# Notebook: fitting a nanobody to an acidic, tryptophan-bearing face

The target is NA, a protein from Desulfovibrionaceae; the sequence below may be only one domain of it. The binder is a nanobody, a single antibody domain of 116 residues. Both chains are numbered sequentially from their first residue, so the numbers do not follow an antibody scheme.

Structures and outcomes alike were computed, and nothing here has been measured at the bench.

Target sequence: MGYRSDVGLALTQAAVQTLNEKMNALDKTSEAFAVITDFFAYADKHFEDTDSGSEVYLWEHLKWYEEFPDVGFIEHLLAELDWDDFLFIRIGEELEDIDTRGSFWDNPFDLGISRSIVISDPND

Starting binder: EVQLVESGGGLVQAGGSLRLFCAASGFTLSDYETAWLRQAPGKRREWVALIRPDGIIRYADSVKDRFTISRDNAKNTVSLQMNSLKPEDTAIYFCARRDLYVPALWGQGTQVTVSS

Co-folded model of the target and the binder:
């Protein structure tokens, strides 16, 4: 099954433009292009704030290994972006495994972490 | 009664210095990432500096080498030493605590005005 992470990424309009530029610069005949394109297209959630042009993505239960083309693309994108232009949160399976980068503190999506206690009724 | 209160703002001549303070009540500052942000009239709020619980510090490029963030755990305060001030530094300065489980906690802000 492998170690899984949930990943949230909020981007300013400027960062979305940079994302689109880097996507357009990819070799469209490569397997990497297909993997990266699918990664963004099949995010578990993707919202746009029409007033600011900001966007947010959520990916759940994914393997986050830097050798993967989609993960590597994100890592290079974040390294290029100004810290004002994104908020990145990755949480792993262990409670202390939290990786937070960026300073888009007033993003309109309230990107954050939620914790809850889960129960179920065995008779349902 | 969880809150952040900024102080130390004022009017200063270009090239001058100011020190801002952020006092926290109701929680321990060193458990959280704390930042200074600023907002000039008609512009969106921008990040200035941050300090993490583990002591890692980062600065925006525009203030690097001029501003210094520090934390005094005994007083439960964060401060921003601002040197070599420019008219472009004129803004309302906010202290904020990043809280990934709830919306970030913001102070009310303190005005800094740098005259040329």
């Amino acid at each position: 099954m492998g170690y899984r992470s949930d990943v949230g990424l909020a981007l300013t309009q400027a960062a979305v433009q940079t994302l689109n530029e880097k996507m357009n610069a990819l070799d469209k005949t490569s397997e990497a292009f297909a993997v990266i394109t699918d990664f963004f297209a099949y995010a578990d959630k993707h919202f746009e704030d029409t007033d600011s042009g900001s966007e947010v993505y959520l990916w759940e239960h994914l393997k986050w290994y830097e050798e993967f083309p989609d993960v590597g693309f994100i890592e290079h994108l974040l390294a290029e972006l100004d810290w004002d232009d994104f908020l990145f949160i990755r949480i792993g399976e262990e409670l202390e495994d939290i990786d937070t980068r960026g300073s888009f503190w007033d993003n309109p999506f309230d990107l954050g972490i939620s914790r809850s206690i889960v129960i179920s009724d065995p008779n349902d | 009664e969880v809150q952040l209160v900024e102080s130390g703002g004022g009017l200063v001549q270009a090239g001058g210095s100011l020190r801002l303070f952020c006092a926290a009540s109701g929680f321990t500052l060193s458990d959280y990432e704390t930042a200074w942000l600023r907002q000039a009239p008609g512009k969106r709020r921008e990040w200035v500096a941050l300090i993490r619980p583990d002591g890692i510090i980062r600065y925006a490029d525009s203030v690097k080498d001029r501003f210094t963030i520090s934390r005094d755990n005994a007083k439960n305060t964060v401060s921003l030493q601002m040197n070599s001030l420019k008219p472009e530094d004129t803004a309302i300065y906010f202290c904020a605590r990043r809280d990934l489980y709830v919306p970030a906690l913001w102070g009310q802000g303190t005005q800094v005005t740098v005259s040329s």

The site poses a mixed chemical problem. The target offers two large aromatic side chains, W83 and W105, beside the acidic residues D84 and D85. Close by lie exposed backbone at T100 and G102, greasy I113 and positively charged R115. A binder must cover the aromatics, answer the acids and satisfy the backbone, all at once.

In the starting model, the binder's E33, A35, L37, A96, R98 and W106 all lie against the target's W105. R44 forms a salt bridge with D85, R52 and R98 hydrogen-bond to the backbone of T100 and G102, and L100 and Y101 cover I113. One blemish is the binder's E46, which sits near D84 with the same charge.

## 1. Y101L

Once the Y101L swap was made, the predicted interaction with the target was preserved as in the current lead, here the starting design. Y101 sits in CDR3, where it packed against the target's I113 and R115. L101 kept I113 but lost R115, while the binder's W47 gained contact with D106 and L100 let go of I113. Leucine is greasy enough to suit isoleucine, which may be why little changed. The start remained the lead.

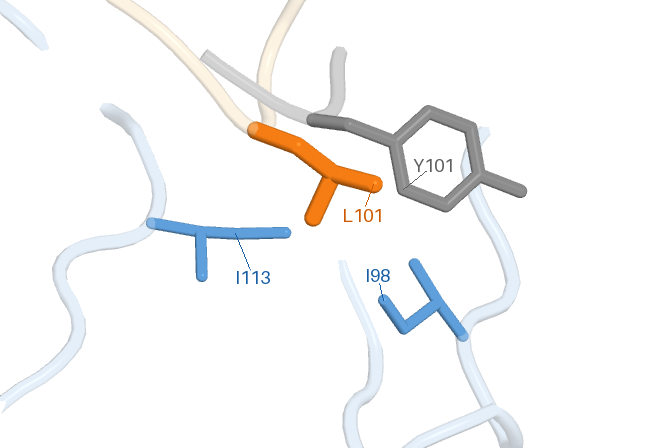
Y101L near the target's I98 and I113, with the old side chain gray, the new one orange and the target blue; the old binder is laid onto the new pose. Only one of the repeated predictions is pictured each time, with dashes for its possible hydrogen bonds; the discussion ignores those that don't recur across predictions.

## 2. L100E

The binder bearing L100E was predicted to stick to the target worse than the current lead. In CDR3, L100 packed on the target's I113 and shared a backbone-to-backbone hydrogen bond with it. The variant's pose was too uncertain to show what E100 touched. A charged side chain is probably a poor partner for greasy I113. The swap was not kept.

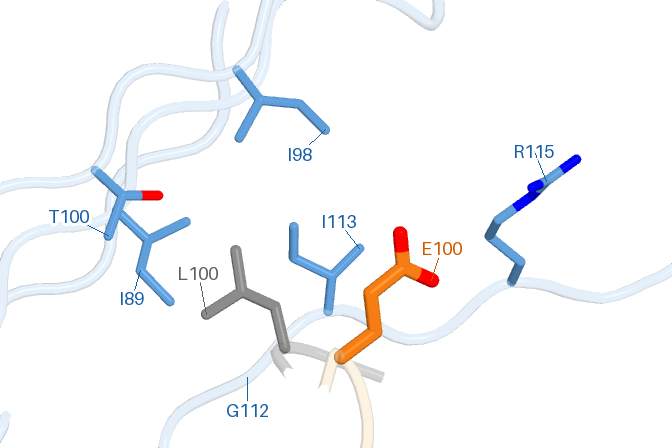
L100E laid onto the earlier design's pose, with the target's I89, I98, T100, G112, I113 and R115.

## 3. E33K

The model suggested that E33K left affinity for the target lower than before. E33, in CDR1, lay against the target's W105, and no reliable placement emerged for K33. A positive charge might have been expected to suit so acidic a target, so the known contacts do not explain this loss. The lead kept E33.

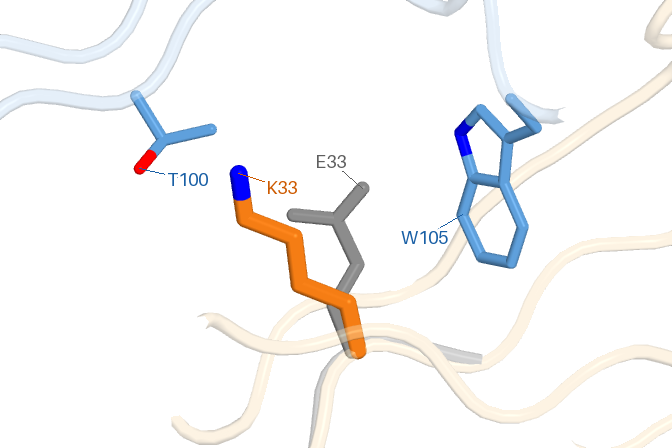
E33K laid onto the earlier design's pose, with the target's T100 and W105.

## 4. R98I

Once R98I was made, the modelled interaction with the target was undermined. R98, in CDR3, did two jobs: its side chain hydrogen-bonded to the backbone of the target's G102 and packed on W105. Isoleucine is greasy but cannot hydrogen-bond through its side chain, which probably cost the first job. The model did not settle on a trustworthy position for I98, and R98 stayed.

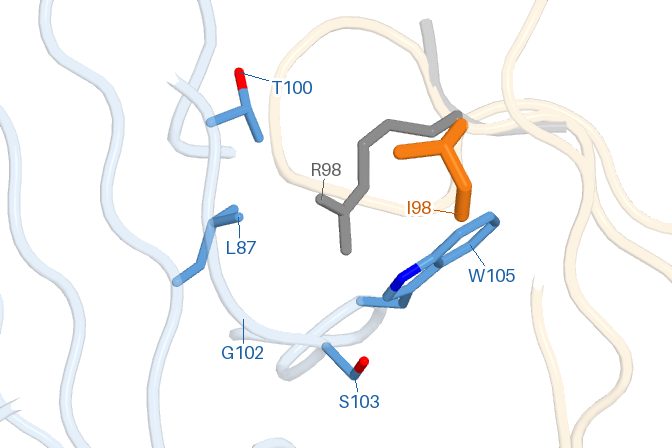
R98I laid onto the earlier design's pose, with the target's L87, T100, G102, S103 and W105.

## 5. T34V, R98K and Y101L

The binder bearing T34V, R98K and Y101L together was expected to stick to the target worse than the current lead. T34, in CDR1, only grazed the target's W105, R98 held G102 and W105, and Y101 covered I113 and R115. The new contacts could not be read with confidence. Y101L alone had been neutral, so suspicion falls on the other two swaps or on the combination, but this round cannot separate them. All three were dropped.

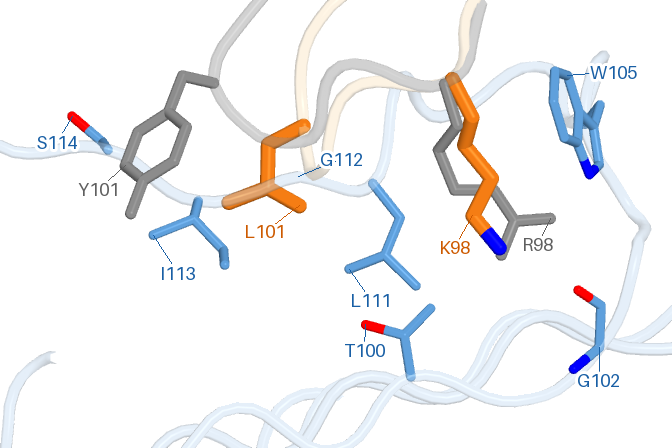
Y101L and R98K laid onto the earlier design's pose, with the target's T100, G102, W105, L111, G112, I113 and S114.

## 6. R98Q, L100F and Y101W

The model suggested that R98Q, L100F and Y101W together left affinity for the target lower than before. These CDR3 swaps replaced the arginine at the target's G102 and W105 and both residues covering I113. Glutamine can hydrogen-bond but lacks arginine's charge, while the other two swaps brought in bulkier aromatics. With no dependable pose, the loss cannot be assigned to any one of them. The lead was unchanged.

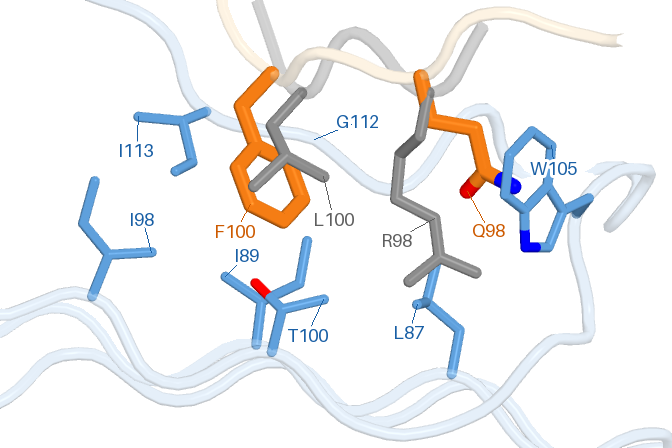
L100F and R98Q laid onto the earlier design's pose, with the target's L87, I89, I98, T100, W105, G112 and I113.

## 7. A35T, R58K and R98H

Once A35T, R58K and R98H were made together, the predicted interaction with the target was undermined. A35, in CDR1, packed on the target's W105; R58, in CDR2, packed on W83; R98 held G102 and W105. R58K preserved a positive charge, so charge alone does not account for the result at that position. The variant's interface was not resolved, and the three effects stay entangled. None was carried forward.

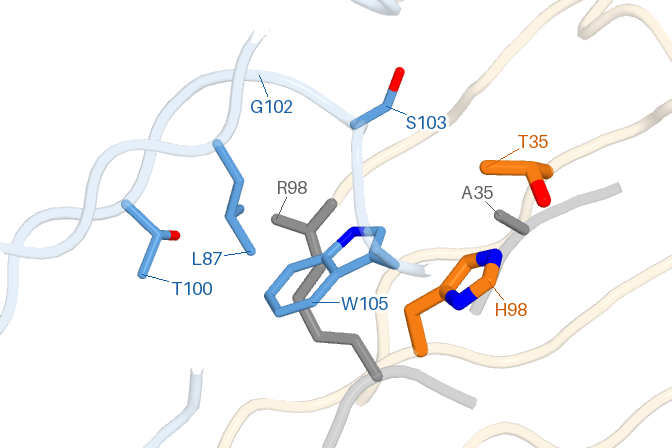
R98H and A35T, with the target's L87, T100, G102, S103 and W105.

## 8. R58Q

The binder bearing R58Q was predicted to stick to the target worse than the current lead. R58 lay across the target's W83, next door to acidic D84. Glutamine is shorter and uncharged, so it probably gave up both reach and attraction to the acids. Its own contacts could not be modelled reliably. The lead kept R58.

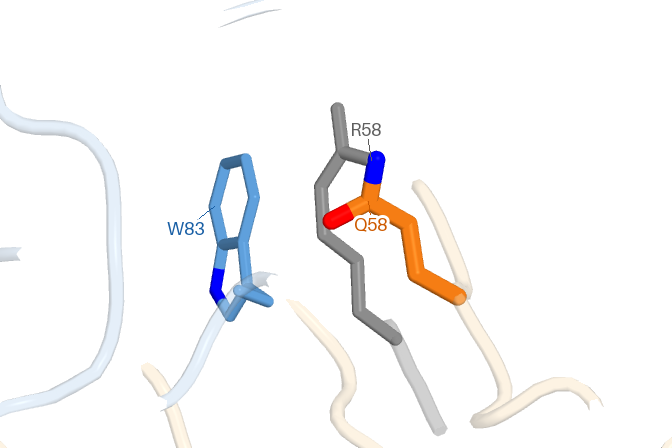
R58Q, with the target's W83.

## 9. L50I

The model suggested that L50I left affinity for the target where it was. L50, in CDR2, just brushed the target's W83 and S103, whereas I50 packed on W105. Elsewhere, the binder's V102 gained a backbone-to-backbone hydrogen bond with I113. Leucine and isoleucine are alike in size and greasiness, which fits the small effect. The lead still carried L50.

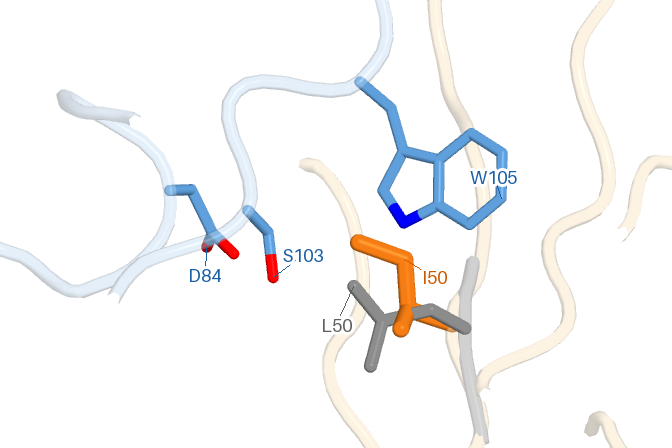
L50I, with the old binder laid onto the new pose and the target's D84, S103 and W105.

## 10. R97D

Once R97D was made, the modelled interaction with the target was undermined. R97, in CDR3, made only light contact with the target's W105, so little direct packing was at stake. Reversing its charge probably set the binder against the target's many acids. No firm pose was available to test that idea. R97 was retained.

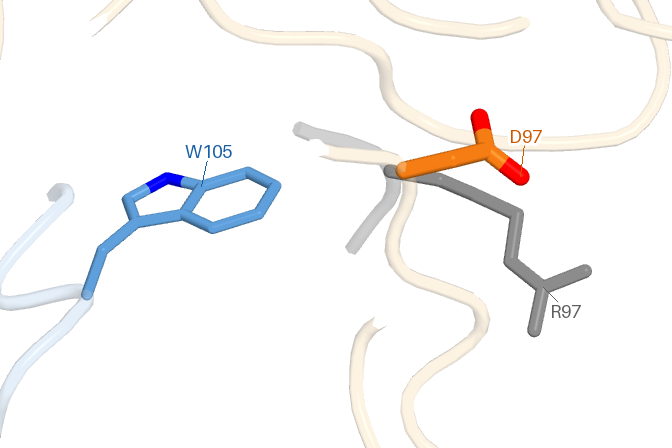
R97D, with the target's W105.

## 11. R52L

The binder bearing R52L was expected to stick to the target worse than the current lead. R52, in CDR2, hydrogen-bonded through its side chain to the backbone of the target's T100. Leucine has no side-chain group that can do this, a likely reason for the loss. Where L52 would settle remained unclear, and the swap was set aside.

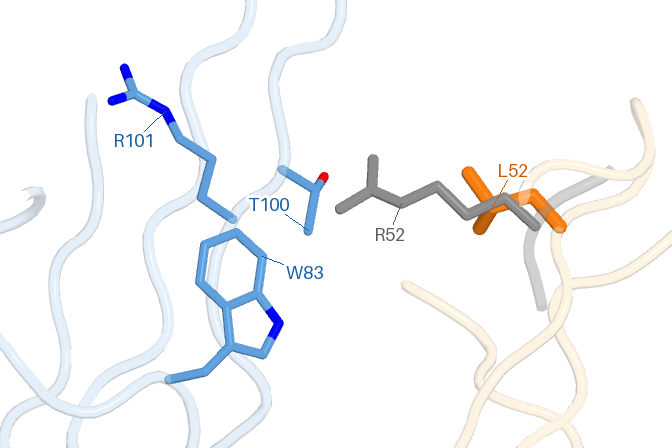
R52L, with the target's W83, T100 and R101.

## 12. R97Y

The model suggested that R97Y left affinity for the target lower than before. The comparison with R97D is useful: tyrosine brings no negative charge, only the loss of the positive one, plus an aromatic ring that might have suited the target's W105. Losing the positive charge near an acidic target may therefore be enough to hurt. Y97 had no reliable modelled contacts, and R97 stayed in the lead.

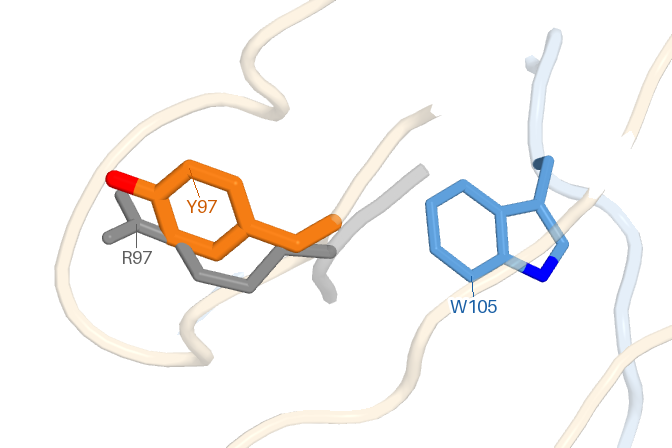
R97Y, with the target's W105.

## 13. R52H

Once R52H was made, the predicted interaction with the target was undermined. Histidine, unlike leucine, can hydrogen-bond, yet it did not rescue the position facing the target's T100. It is shorter than arginine and mostly uncharged at neutral pH, so length, charge or both may matter here. The pose was too doubtful to say which. R52 remained.

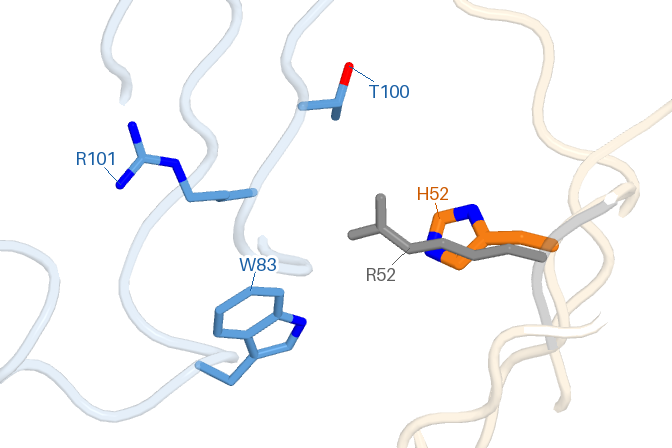
R52H, with the target's W83, T100 and R101.

## 14. L100S

The binder bearing L100S was predicted to stick to the target as well as the current lead. L100 had packed on and hydrogen-bonded to the target's I113; S100 merely grazed I98 and I113. The binder's W47 gained contact with D106, and Y101 moved from I113 to I98. These shifts may have offset the lost packing, since small, uncharged serine brings little of its own. The lead kept L100.

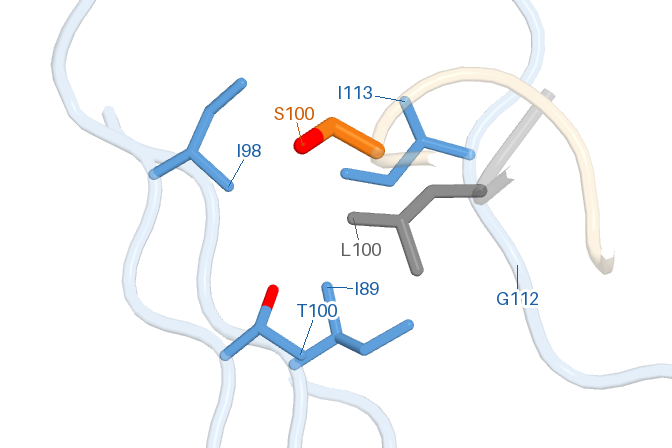
L100S, with the target's I89, I98, T100, G112 and I113.

## 15. L29F, Y101L and P103H

The model suggested that L29F, Y101L and P103H together left affinity for the target higher than before. L101 packed on the target's I113 and R115 and formed a backbone-to-backbone hydrogen bond with I113. In CDR3, P103 had touched nothing, while the side chain of H103 hydrogen-bonded to I113's backbone, something proline's cannot do. V102 also reached L87 and I89, although L100 lost its packing on I113. F29, in CDR1, had no steady target contact, as L29 had none before it. Y101L alone had been neutral, so the gain rests with the other swaps or the combination. All three entered the new lead.

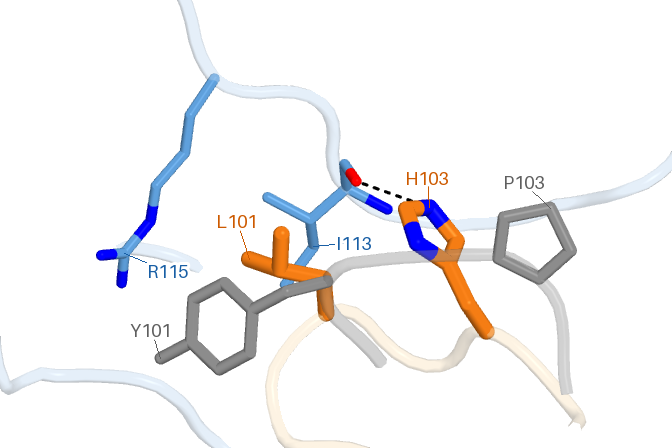
Y101L and P103H, with the old binder laid onto the new pose and the target's I113 and R115.

## 16. L100E

Once L100E was made in this new lead, the predicted interaction with the target was greatly strengthened. The same swap had lost in the starting design, but the setting had changed: L100 now only skimmed the target's I98 and I113, and L101 held the backbone bond to I113. Leucine thus had less to lose. E100 itself barely met I98 and T100. The gains lay elsewhere, with R44 forming salt bridges to D49 and D51 and W47 packing on W105, while R58 lost W83. Why a glutamate here should bring such a large gain is not clear from the contacts. E100 was carried forward.

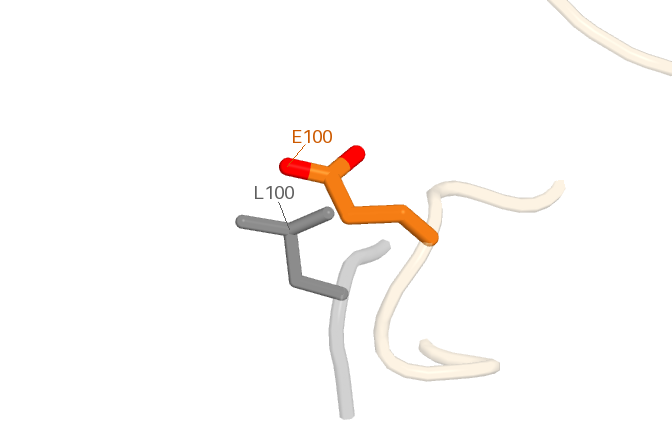
L100E, with no target residue close enough to be drawn.

## 17. R97K, R98Y and L101Y

The binder bearing R97K, R98Y and L101Y was predicted to stick to the target far worse than the current lead. By now R98 hydrogen-bonded to the backbone of the target's S103 while still packing on W105, and L101 packed on R115. Tyrosine at 98 offers a ring but not arginine's charge. R97K kept its charge, and Y101 restored the starting residue, yet the variant had no trustworthy interface. The large loss belongs to the trio, not to any one swap. The lead stood.

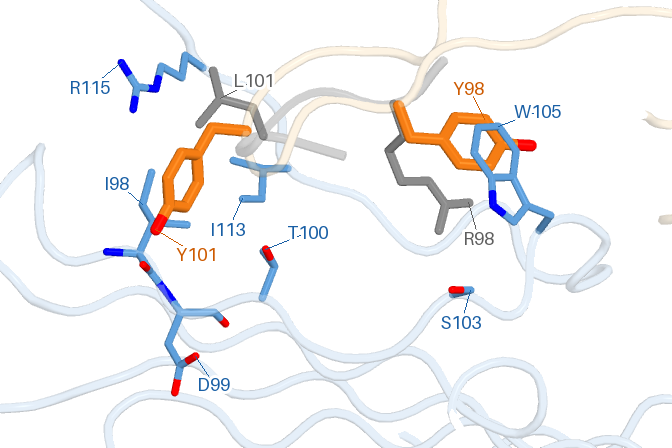
L101Y and R98Y laid onto the earlier design's pose, with the target's I98, D99, T100, S103, W105, I113 and R115.

## 18. L50Y

The model suggested that L50Y left affinity for the target higher than before. L50 had only skirted the target's D84, S103 and W105. Y50 packed on W83, D84 and W105, and its side chain hydrogen-bonded to D84, both to the backbone and to the side chain. Tyrosine pairs an aromatic ring with a polar hydroxyl, which plausibly suits tryptophans beside an acid. R98 also reached L87, V102 reached I113 and H103 reached G112, outweighing lost contacts at E33, W47 and R58. Y50 joined the lead.

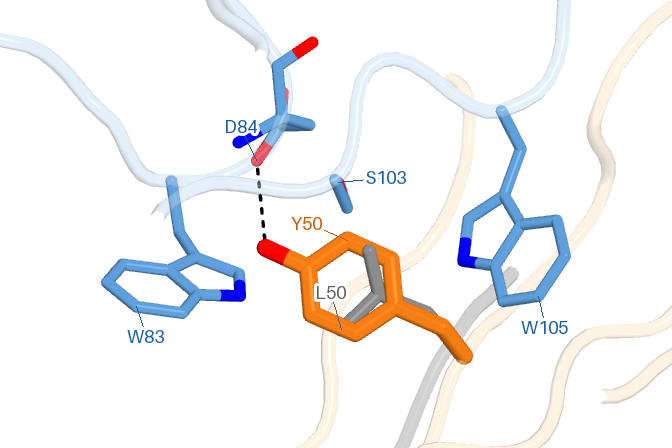
L50Y, with the target's W83, D84, S103 and W105.

## 19. Y50L, R98K and H103G

Once Y50L, R98K and H103G were made together, the modelled interaction with the target was severely undermined. Y50 had held W83, D84 and W105; R98 had packed on L87 and W105 and hydrogen-bonded to S103's backbone; H103 had packed on G112 and hydrogen-bonded to I113's backbone. Leucine and glycine have no side-chain hydrogen-bonding group, so two of those anchors probably went. The shares of the three swaps cannot be separated, and no dependable pose replaced the old one. The lead was unchanged.

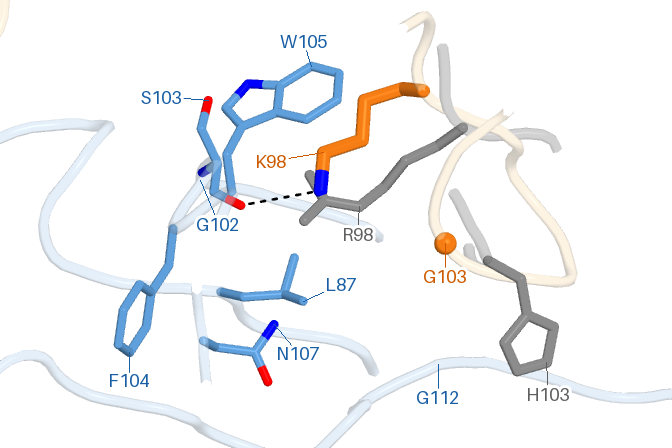
R98K and H103G, with the target's L87, G102, S103, F104, W105, N107 and G112.

## The resulting design

The best design overall was the lead from round 18, carrying L29F, L50Y, L100E, Y101L and P103H. It was predicted to bind far better than the start, with a confidently modelled interface.

Final binder: EVQLVESGGGLVQAGGSLRLFCAASGFTFSDYETAWLRQAPGKRREWVAYIRPDGIIRYADSVKDRFTISRDNAKNTVSLQMNSLKPEDTAIYFCARRDELVHALWGQGTQVTVSS

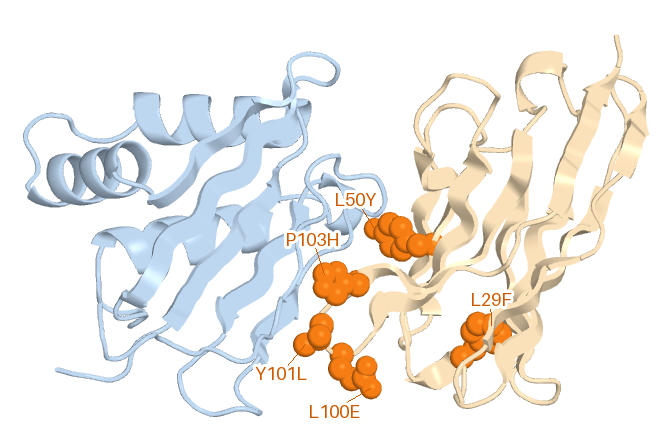
The whole final complex, with the target pale blue, the binder pale orange and the side chains that differ from the start shown as orange spheres.

## What this target wants from a binder

The predictions favor a binder that surrounds the target's W105, answers its acids with arginines and holds the I113 stretch through CDR3. At position 50, they favor tyrosine, which covers W83 and W105 and hydrogen-bonds to D84; leucine and isoleucine scored alike there.

Arginine looks best at 52, 58, 97 and 98. Single swaps away from each lost ground, while lysine at 58, 97 and 98 failed only in company and so remains unproven. In the final model, R58 forms salt bridges with D82 and D84, R44 with D49, and R98 joins W105 to the backbone of S103. Position 33 favors glutamate over lysine, for reasons the contacts leave open.

In CDR3, leucine at 101 and histidine at 103 form a plausible pair for holding I113, though histidine was never tested alone. Position 100 depends on its surroundings: glutamate hurt when leucine was holding I113, and helped greatly once L101 had taken over. Predictions advise against removing positive charge beside the acids, or giving up side chains that hydrogen-bond to the target's backbone. They also advise retesting a failed swap when its neighbors have changed.